Fitting a minibinder to phosphopantetheine adenylyltransferase

The binder covers an exposed strand edge and the neighboring helices and loops of phosphopantetheine adenylyltransferase from Sphingopyxis alaskensis. All structures and binding effects described here are computed, not measured.

Target: MRVGVYPGTFDPITLGHMDIIRRGAKLVDRLVIGVTTNITKSPLFDDDERIAMVKREVAAIEGDIQVVGFNSLLMDFAQREGATVIVRGLRAVADFEYEYQMAGMNQQLNDRIETVFLMADVGLQPIASRLVKEIAIFGGEIHKFVTPAVCKAVIARIAERGLRQGER

Starting binder: SNGRIIIIIPKKDQPLIITMKIGDNKKDIIKELKKVEKQLKKFIKENEGDKKLQKQLKDLLKQVEKFLKKVKKEYKEELKRNQ

Structure prediction before any mutation:
Amino acid sequence: MRVGVYPGTFDPITLGHMDIIRRGAKLVDRLVIGVTTNITKSPLFDDDERIAMVKREVAAIEGDIQVVGFNSLLMDFAQREGATVIVRGLRAVADFEYEYQMAGMNQQLNDRIETVFLMADVGLQPIASRLVKEIAIFGGEIHKFVTPAVCKAVIARIAERGLRQGER
Amino acid sequence: SNGRIIIIIPKKDQPLIITMKIGDNKKDIIKELKKVEKQLKKFIKENEGDKKLQKQLKDLLKQVEKFLKKVKKEYKEELKRNQ
Repeated sequence: MRVGVYPGTFDPITLGHMDIIRRGAKLVDRLVIGVTTNITKSPLFDDDERIAMVKREVAAIEGDIQVVGFNSLLMDFAQREGATVIVRGLRAVADFEYEYQMAGMNQQLNDRIETVFLMADVGLQPIASRLVKEIAIFGGEIHKFVTPAVCKAVIARIAERGLRQGER
Repeated sequence: SNGRIIIIIPKKDQPLIITMKIGDNKKDIIKELKKVEKQLKKFIKENEGDKKLQKQLKDLLKQVEKFLKKVKKEYKEELKRNQ
């Protein structure tokens, strides 16, 4: 059984994340989506909300997909899950040098785990969750970057917390 | 190091795959980056009719060439320090 992990904050999960999840699930027998927990101050959604949101969004994707929270080094999480593969997205704006160096460091920590980069589909505009939040806070449209359910959740949370900014 | 990375580039029906060894020193990193550069240029030539794929390959090639240039400069400086 080949197990892979796909780590992220998913605040919120985006269409770019969904593309990587669908493609990653085909590379392995089980894909474990690792939602980082106890993260930085002021996430839009708390740990349990992000985990639940990811579970709902990936429920229709074919394959053995699990969603778990973790608060440890990625390589420790991967080892606990019995993973031999780390799946990462590689975006057009990502620094290849940085990702190469990180893969090299992870190999030094555990040489039984390989990193697979999935190049983002240009048509899905691989926008970071932080930018999606920023656009929504200023009243911009985000429907191109998230599912309708996630879009509704983001807009509602921004309204609940009075986060809406910008002139006009 | 025996490590490697695998880069999977989406293409209809059959993705393009690049495997790259993780180098232990700058000389080995340069060798691997040159191999990846050559492979990307070949993929670009072979897939001229696919605009979306062309953009992805050219963007990755640009970043590989930027990293290659940086490592070559660092290696040259390392050789001067060791004289």

Each candidate mutates the template, the best design so far. Residues numbered 90 and above are the target's; lower numbers are the binder's unless stated otherwise.

Binder Ile29 grazes target Tyr100, while Gln63 lies against Phe96 and hydrogen-bonds to the Ala92 and Phe96 backbones. Would I29Y+Q63H hold the target more firmly?

Result: No, less firmly, by prediction. Tyr29 packs against Tyr100, but His63 shifts to Val93 and Ala94. Losing glutamine's bonds may outweigh the gains.

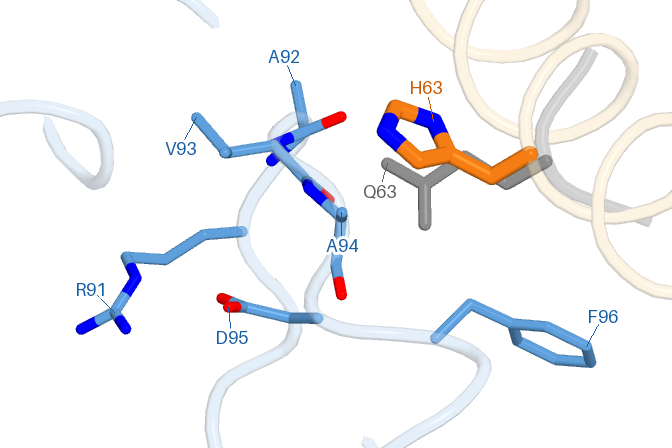
Q63H near target Ala92, Ala94 and Phe96, with the old side chain gray, the new orange and target residues blue. Throughout, dashed lines are the polar contacts of just the one model drawn; only those that persist from model to model count as bonds in the text.

Leu33, in the binder's first helix, brushes Phe96. Would L33R make the binder better?

Result: Probably not; it looks worse. Arg33 finds no lasting partner, and the Lys52–Asp121 salt bridge and Gln63–Ala92 bond disappear. A charge here may disturb the binder's packing.

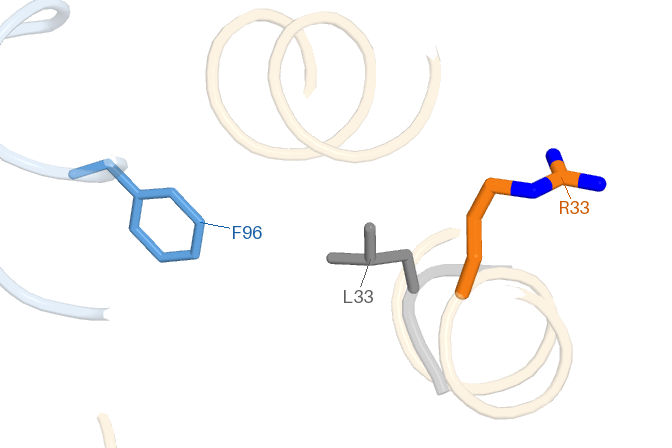
L33R beside target Phe96.

Leu33 and Gln63 both lie near Phe96. What is the predicted consequence of L33K+Q63F?

Result: Decline, and a large one. Lys33 reaches Tyr100 and Phe63 meets Val93, Phe96 and Glu97, but glutamine's hydrogen bonds vanish, as does the Gly23–Tyr100 bond. Either mutation could be responsible.

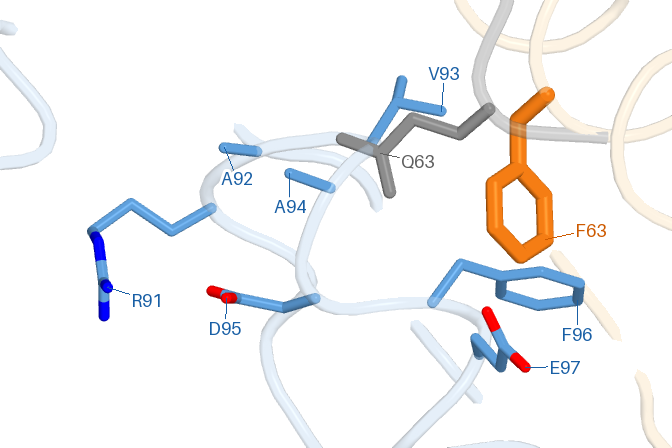
Q63F with target Val93, Phe96 and Glu97.

Along the second helix from Gln63, Phe67 rests on Phe96, Glu97 and Tyr100. Would Q63Y+F67M tighten the grip?

Result: No, it is predicted to loosen. Met67 keeps those partners, while Tyr63 packs only against Val93. The missing backbone bonds are again a plausible cost.

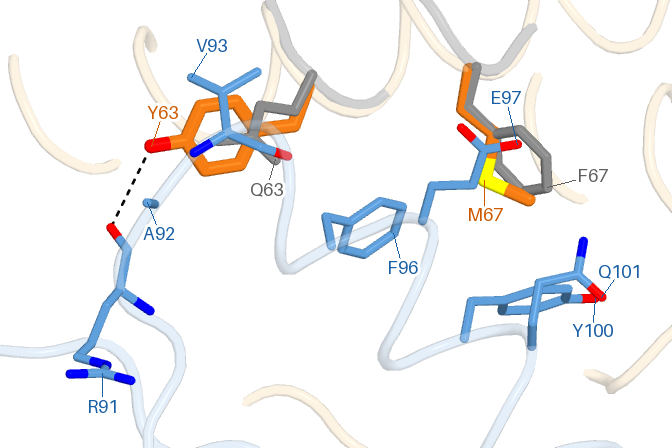
Q63Y+F67M with target Val93, Phe96, Glu97 and Tyr100.

Binder Val64 leans on Phe96. Would V64A be an improvement?

Result: Probably not; it looks unchanged. Alanine still reaches the ring, so valine's extra bulk seems dispensable.

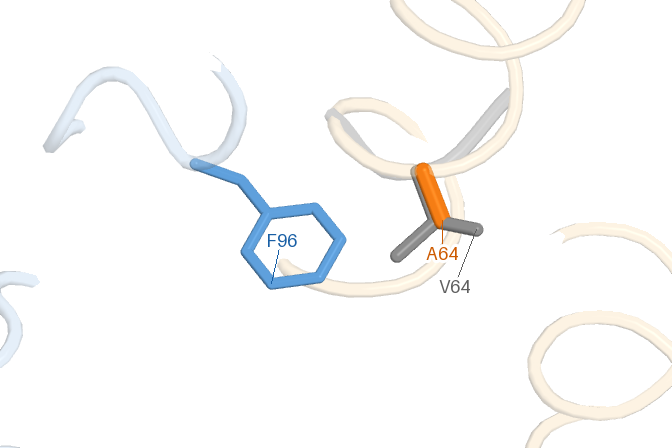
V64A beside target Phe96.

Ser1, at the binder's tip, skims Gln107. What is S1N expected to do to binding?

Result: Essentially nothing. Asn1 only brushes Gln107 and Asp111, likely too lightly to matter.

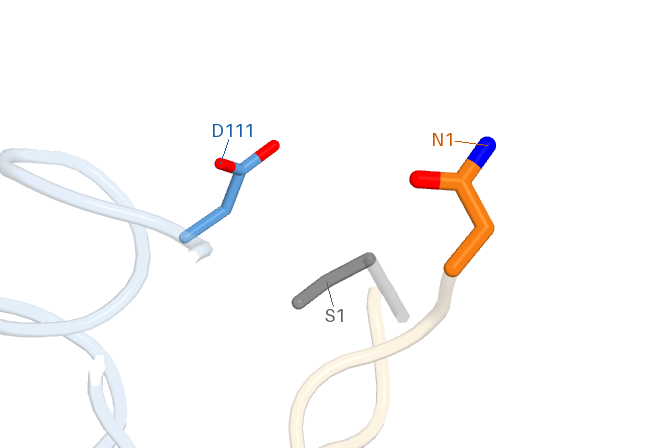
S1N near target Asp111, with the old binder laid onto the new pose.

Ile6, in the binder's first strand, pairs with the Thr115 and Phe117 backbones and touches Val116; Phe67 covers Phe96, Glu97 and Tyr100. Would I6T+F67W bind more firmly?

Result: Yes, in the prediction, and this becomes the template. Thr6 preserves the pairing, while Trp67 keeps the packing and adds a hydrogen bond to Glu97. Tryptophan's ring NH may explain the gain, though the mutations come together.

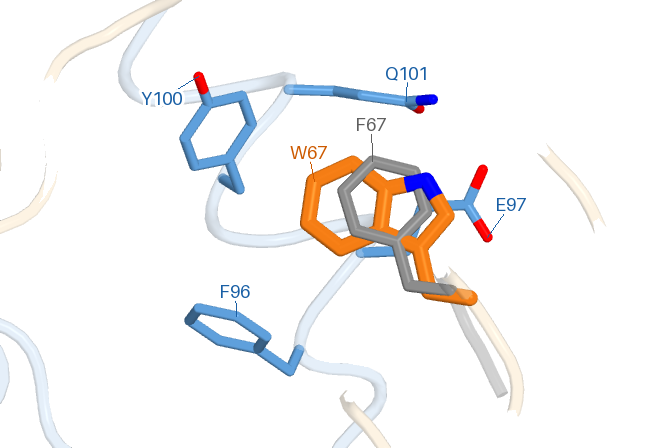
F67W with target Phe96, Glu97 and Tyr100.

Ile22, in a binder loop, sits against Gly104 and Gln107. Would I22R help?

Result: Probably not; it looks far worse. Arg22 retains only Gly104, and Ile5 loses Phe96. A long, charged side chain seems ill suited to the close approach that glycine allows.

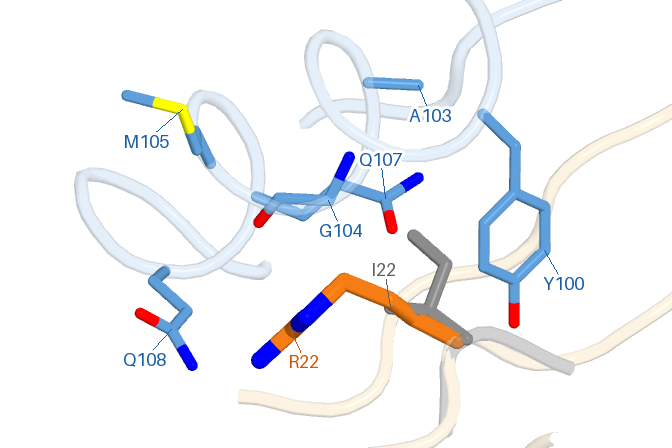
I22R with target Gly104 and Gln107.

Gly23's backbone bonds to Tyr100; Gln56 bonds to the Ala120 backbone and touches Val122. What is the computed effect of G23Q+Q56K?

Result: Little or none. Both hydrogen bonds survive. Lys56 gains a salt bridge to Asp121 as Lys52 loses its own, perhaps an even trade.

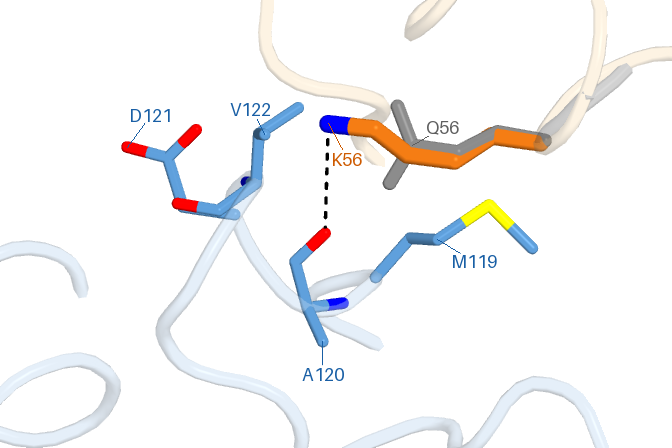
Q56K with target Met119, Ala120, Asp121 and Val122.

With Gln56 still contacting Ala120 and Val122, would Q56F strengthen the hold?

Result: No, the modelled hold is weaker. Phe56 turns toward Leu90, Ala92 and Met119, and the Lys52–Asp121 bridge breaks. The new packing apparently cannot repay the lost contacts.

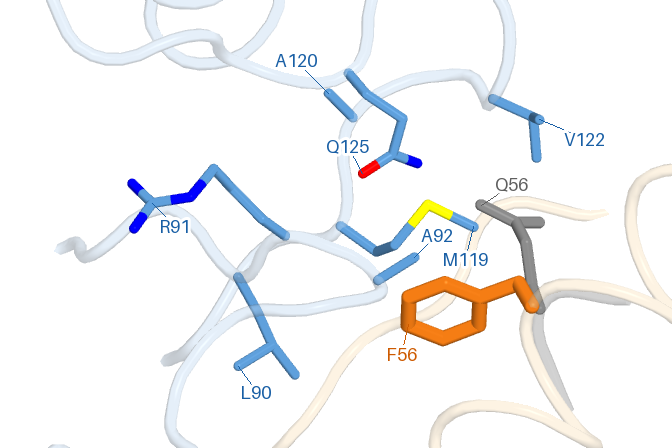
Q56F with target Leu90, Ala92, Met119 and Val122.

Ile7 nestles against Phe96 and Phe117, and Lys21's backbone bonds to Tyr100. Would I7R+K21E improve the binder?

Result: Probably not; it looks far worse. No reliable bound arrangement emerges, so the new contacts are unknown. Burying arginine among aromatic rings is a likely problem, but K21E may contribute.

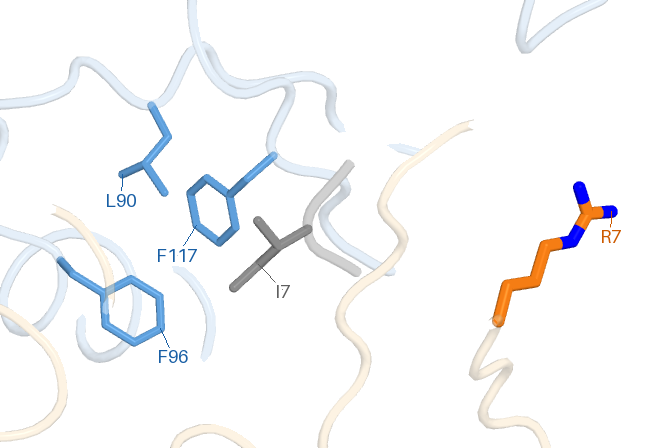
I7R near target Leu90, Phe96 and Phe117, with the variant laid onto the earlier design's pose.

Trp67 spans Phe96, Glu97 and Tyr100. What does the model predict for W67N?

Result: Decline. Asn67 touches only Glu97, suggesting that this position needs enough bulk to reach the target's rings.

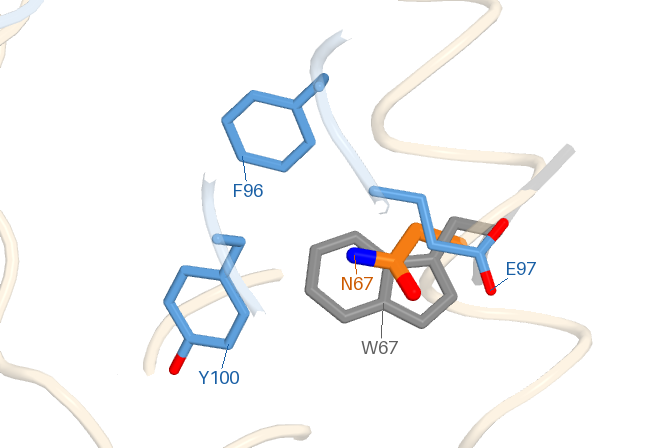
W67N with target Phe96, Glu97 and Tyr100.

Gly23 bonds to Tyr100, and Gln56 contacts Ala120 and Val122. Would G23A+Q56L grip more firmly?

Result: Yes, the predicted grip is firmer, and both mutations carry forward. Ala23 keeps the backbone bond; Leu56 gives up glutamine's but fits against Met119, Asp121 and Val122. That nonpolar packing plausibly helps.

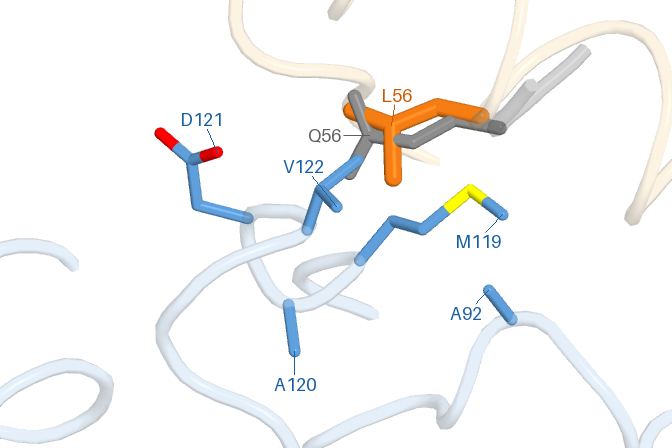
Q56L with target Met119, Asp121 and Val122.

Binder Ile5 contacts Phe96, Tyr100 and Phe117, and Leu60 contacts Met119. Would I5L+L60I be better?

Result: Probably not; it looks far worse. Leu5 misses Phe96, and although Ile60 keeps Met119, Leu56 loses Asp121 and Val122. With size unchanged, side-chain branching seems to matter.

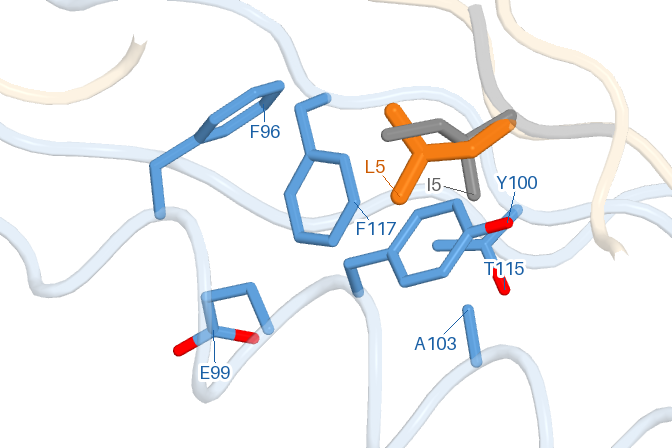
I5L with target Phe96, Tyr100 and Phe117.

Leu56 lies along Met119, Asp121 and Val122, and Trp67 bonds to Glu97. What is the predicted consequence of L56Q+W67F?

Result: Decline. Gln56 regains the Ala120 bond but packs less widely, and Phe67 cannot hydrogen-bond to Glu97. This supports leucine and tryptophan as a pair without separating their contributions.

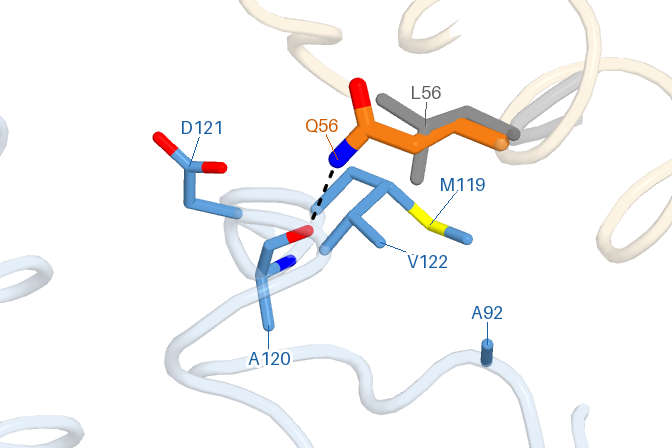
L56Q with target Met119, Ala120, Asp121 and Val122.

Ile5 meets Phe96, Tyr100 and Phe117, while Gln63 bonds to the Ala92 backbone. Would I5L+Q63I hold on more tightly?

Result: No, far less tightly, by prediction. Leu5 again misses Phe96, and Ile63 touches Val93 with no hydrogen bond. Both losses may count.

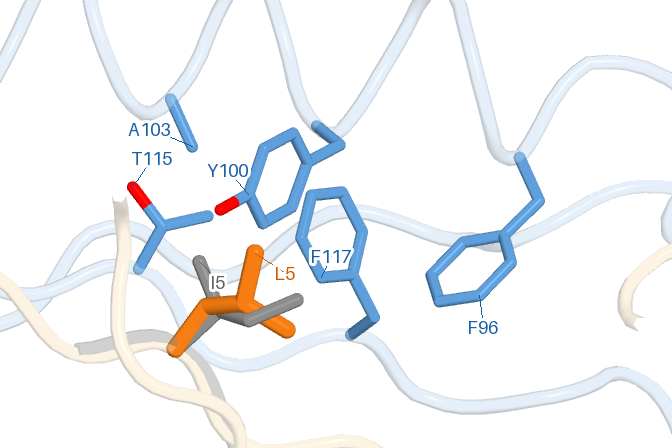
I5L among target Phe96, Tyr100, Ala103 and Phe117.

Leu60, in the second helix, rests on Met119. Would L60F make the binder better?

Result: Probably, yes, and it becomes the template. Phe60 reaches Leu90, Ala92, Phe96 and Met119 and forms a backbone bond with Ala92, while Gln63 gains one to the Asp95 backbone. The ring appears to fill a hydrophobic hollow that leucine leaves partly empty.

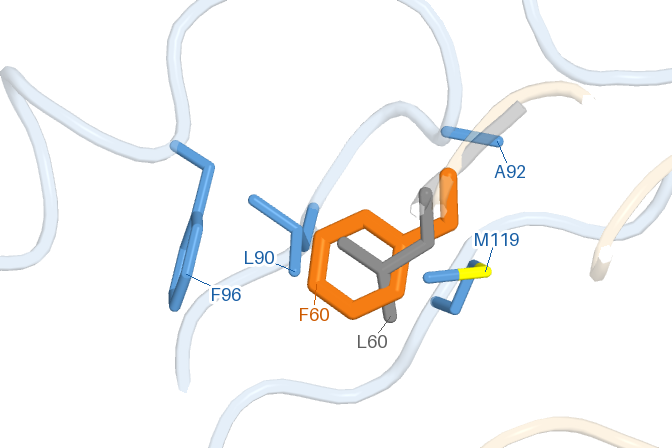
L60F with target Leu90, Ala92, Phe96 and Met119.

The best design overall carries I6T+G23A+Q56L+L60F+F67W and is predicted to bind far better than the starting binder.

Final binder: SNGRITIIIPKKDQPLIITMKIADNKKDIIKELKKVEKQLKKFIKENEGDKKLQKLLKDFLKQVEKWLKKVKKEYKEELKRNQ

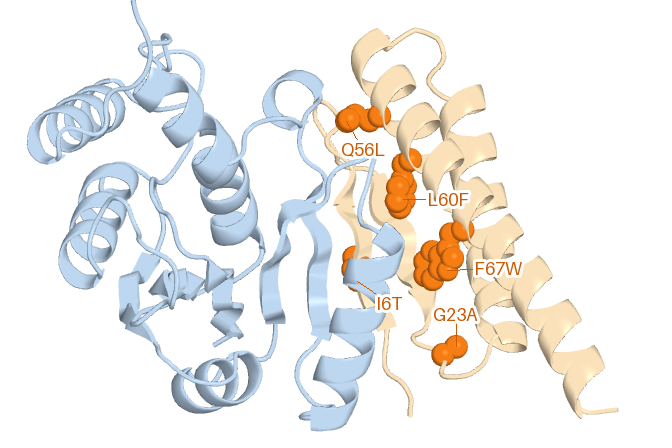
The final complex, with the target pale blue, the binder pale orange and side chains that differ from the start as orange spheres.

What does this target want? The predictions favor a binder strand whose positions 6 and 8 pair with the target backbone at Thr115, Phe117 and Met119, with Ile5 and Ile7 against Phe96 and Phe117, and Ile22 against Gly104. On the second helix, they favor leucine at 56 beside Val122, phenylalanine at 60 between Leu90, Phe96 and Met119, glutamine at 63 to bond with the backbone around Ala92, and tryptophan at 67 to cover Tyr100 and bond with Glu97. Positions 1 and 64 tolerate the modest changes tried.

The predictions disfavor arginine at 22 or 33, phenylalanine at 56 and a small polar residue at 67. Arginine at 7, leucine at 5 and replacements for Gln63 also look best avoided, though each is seen only alongside another mutation.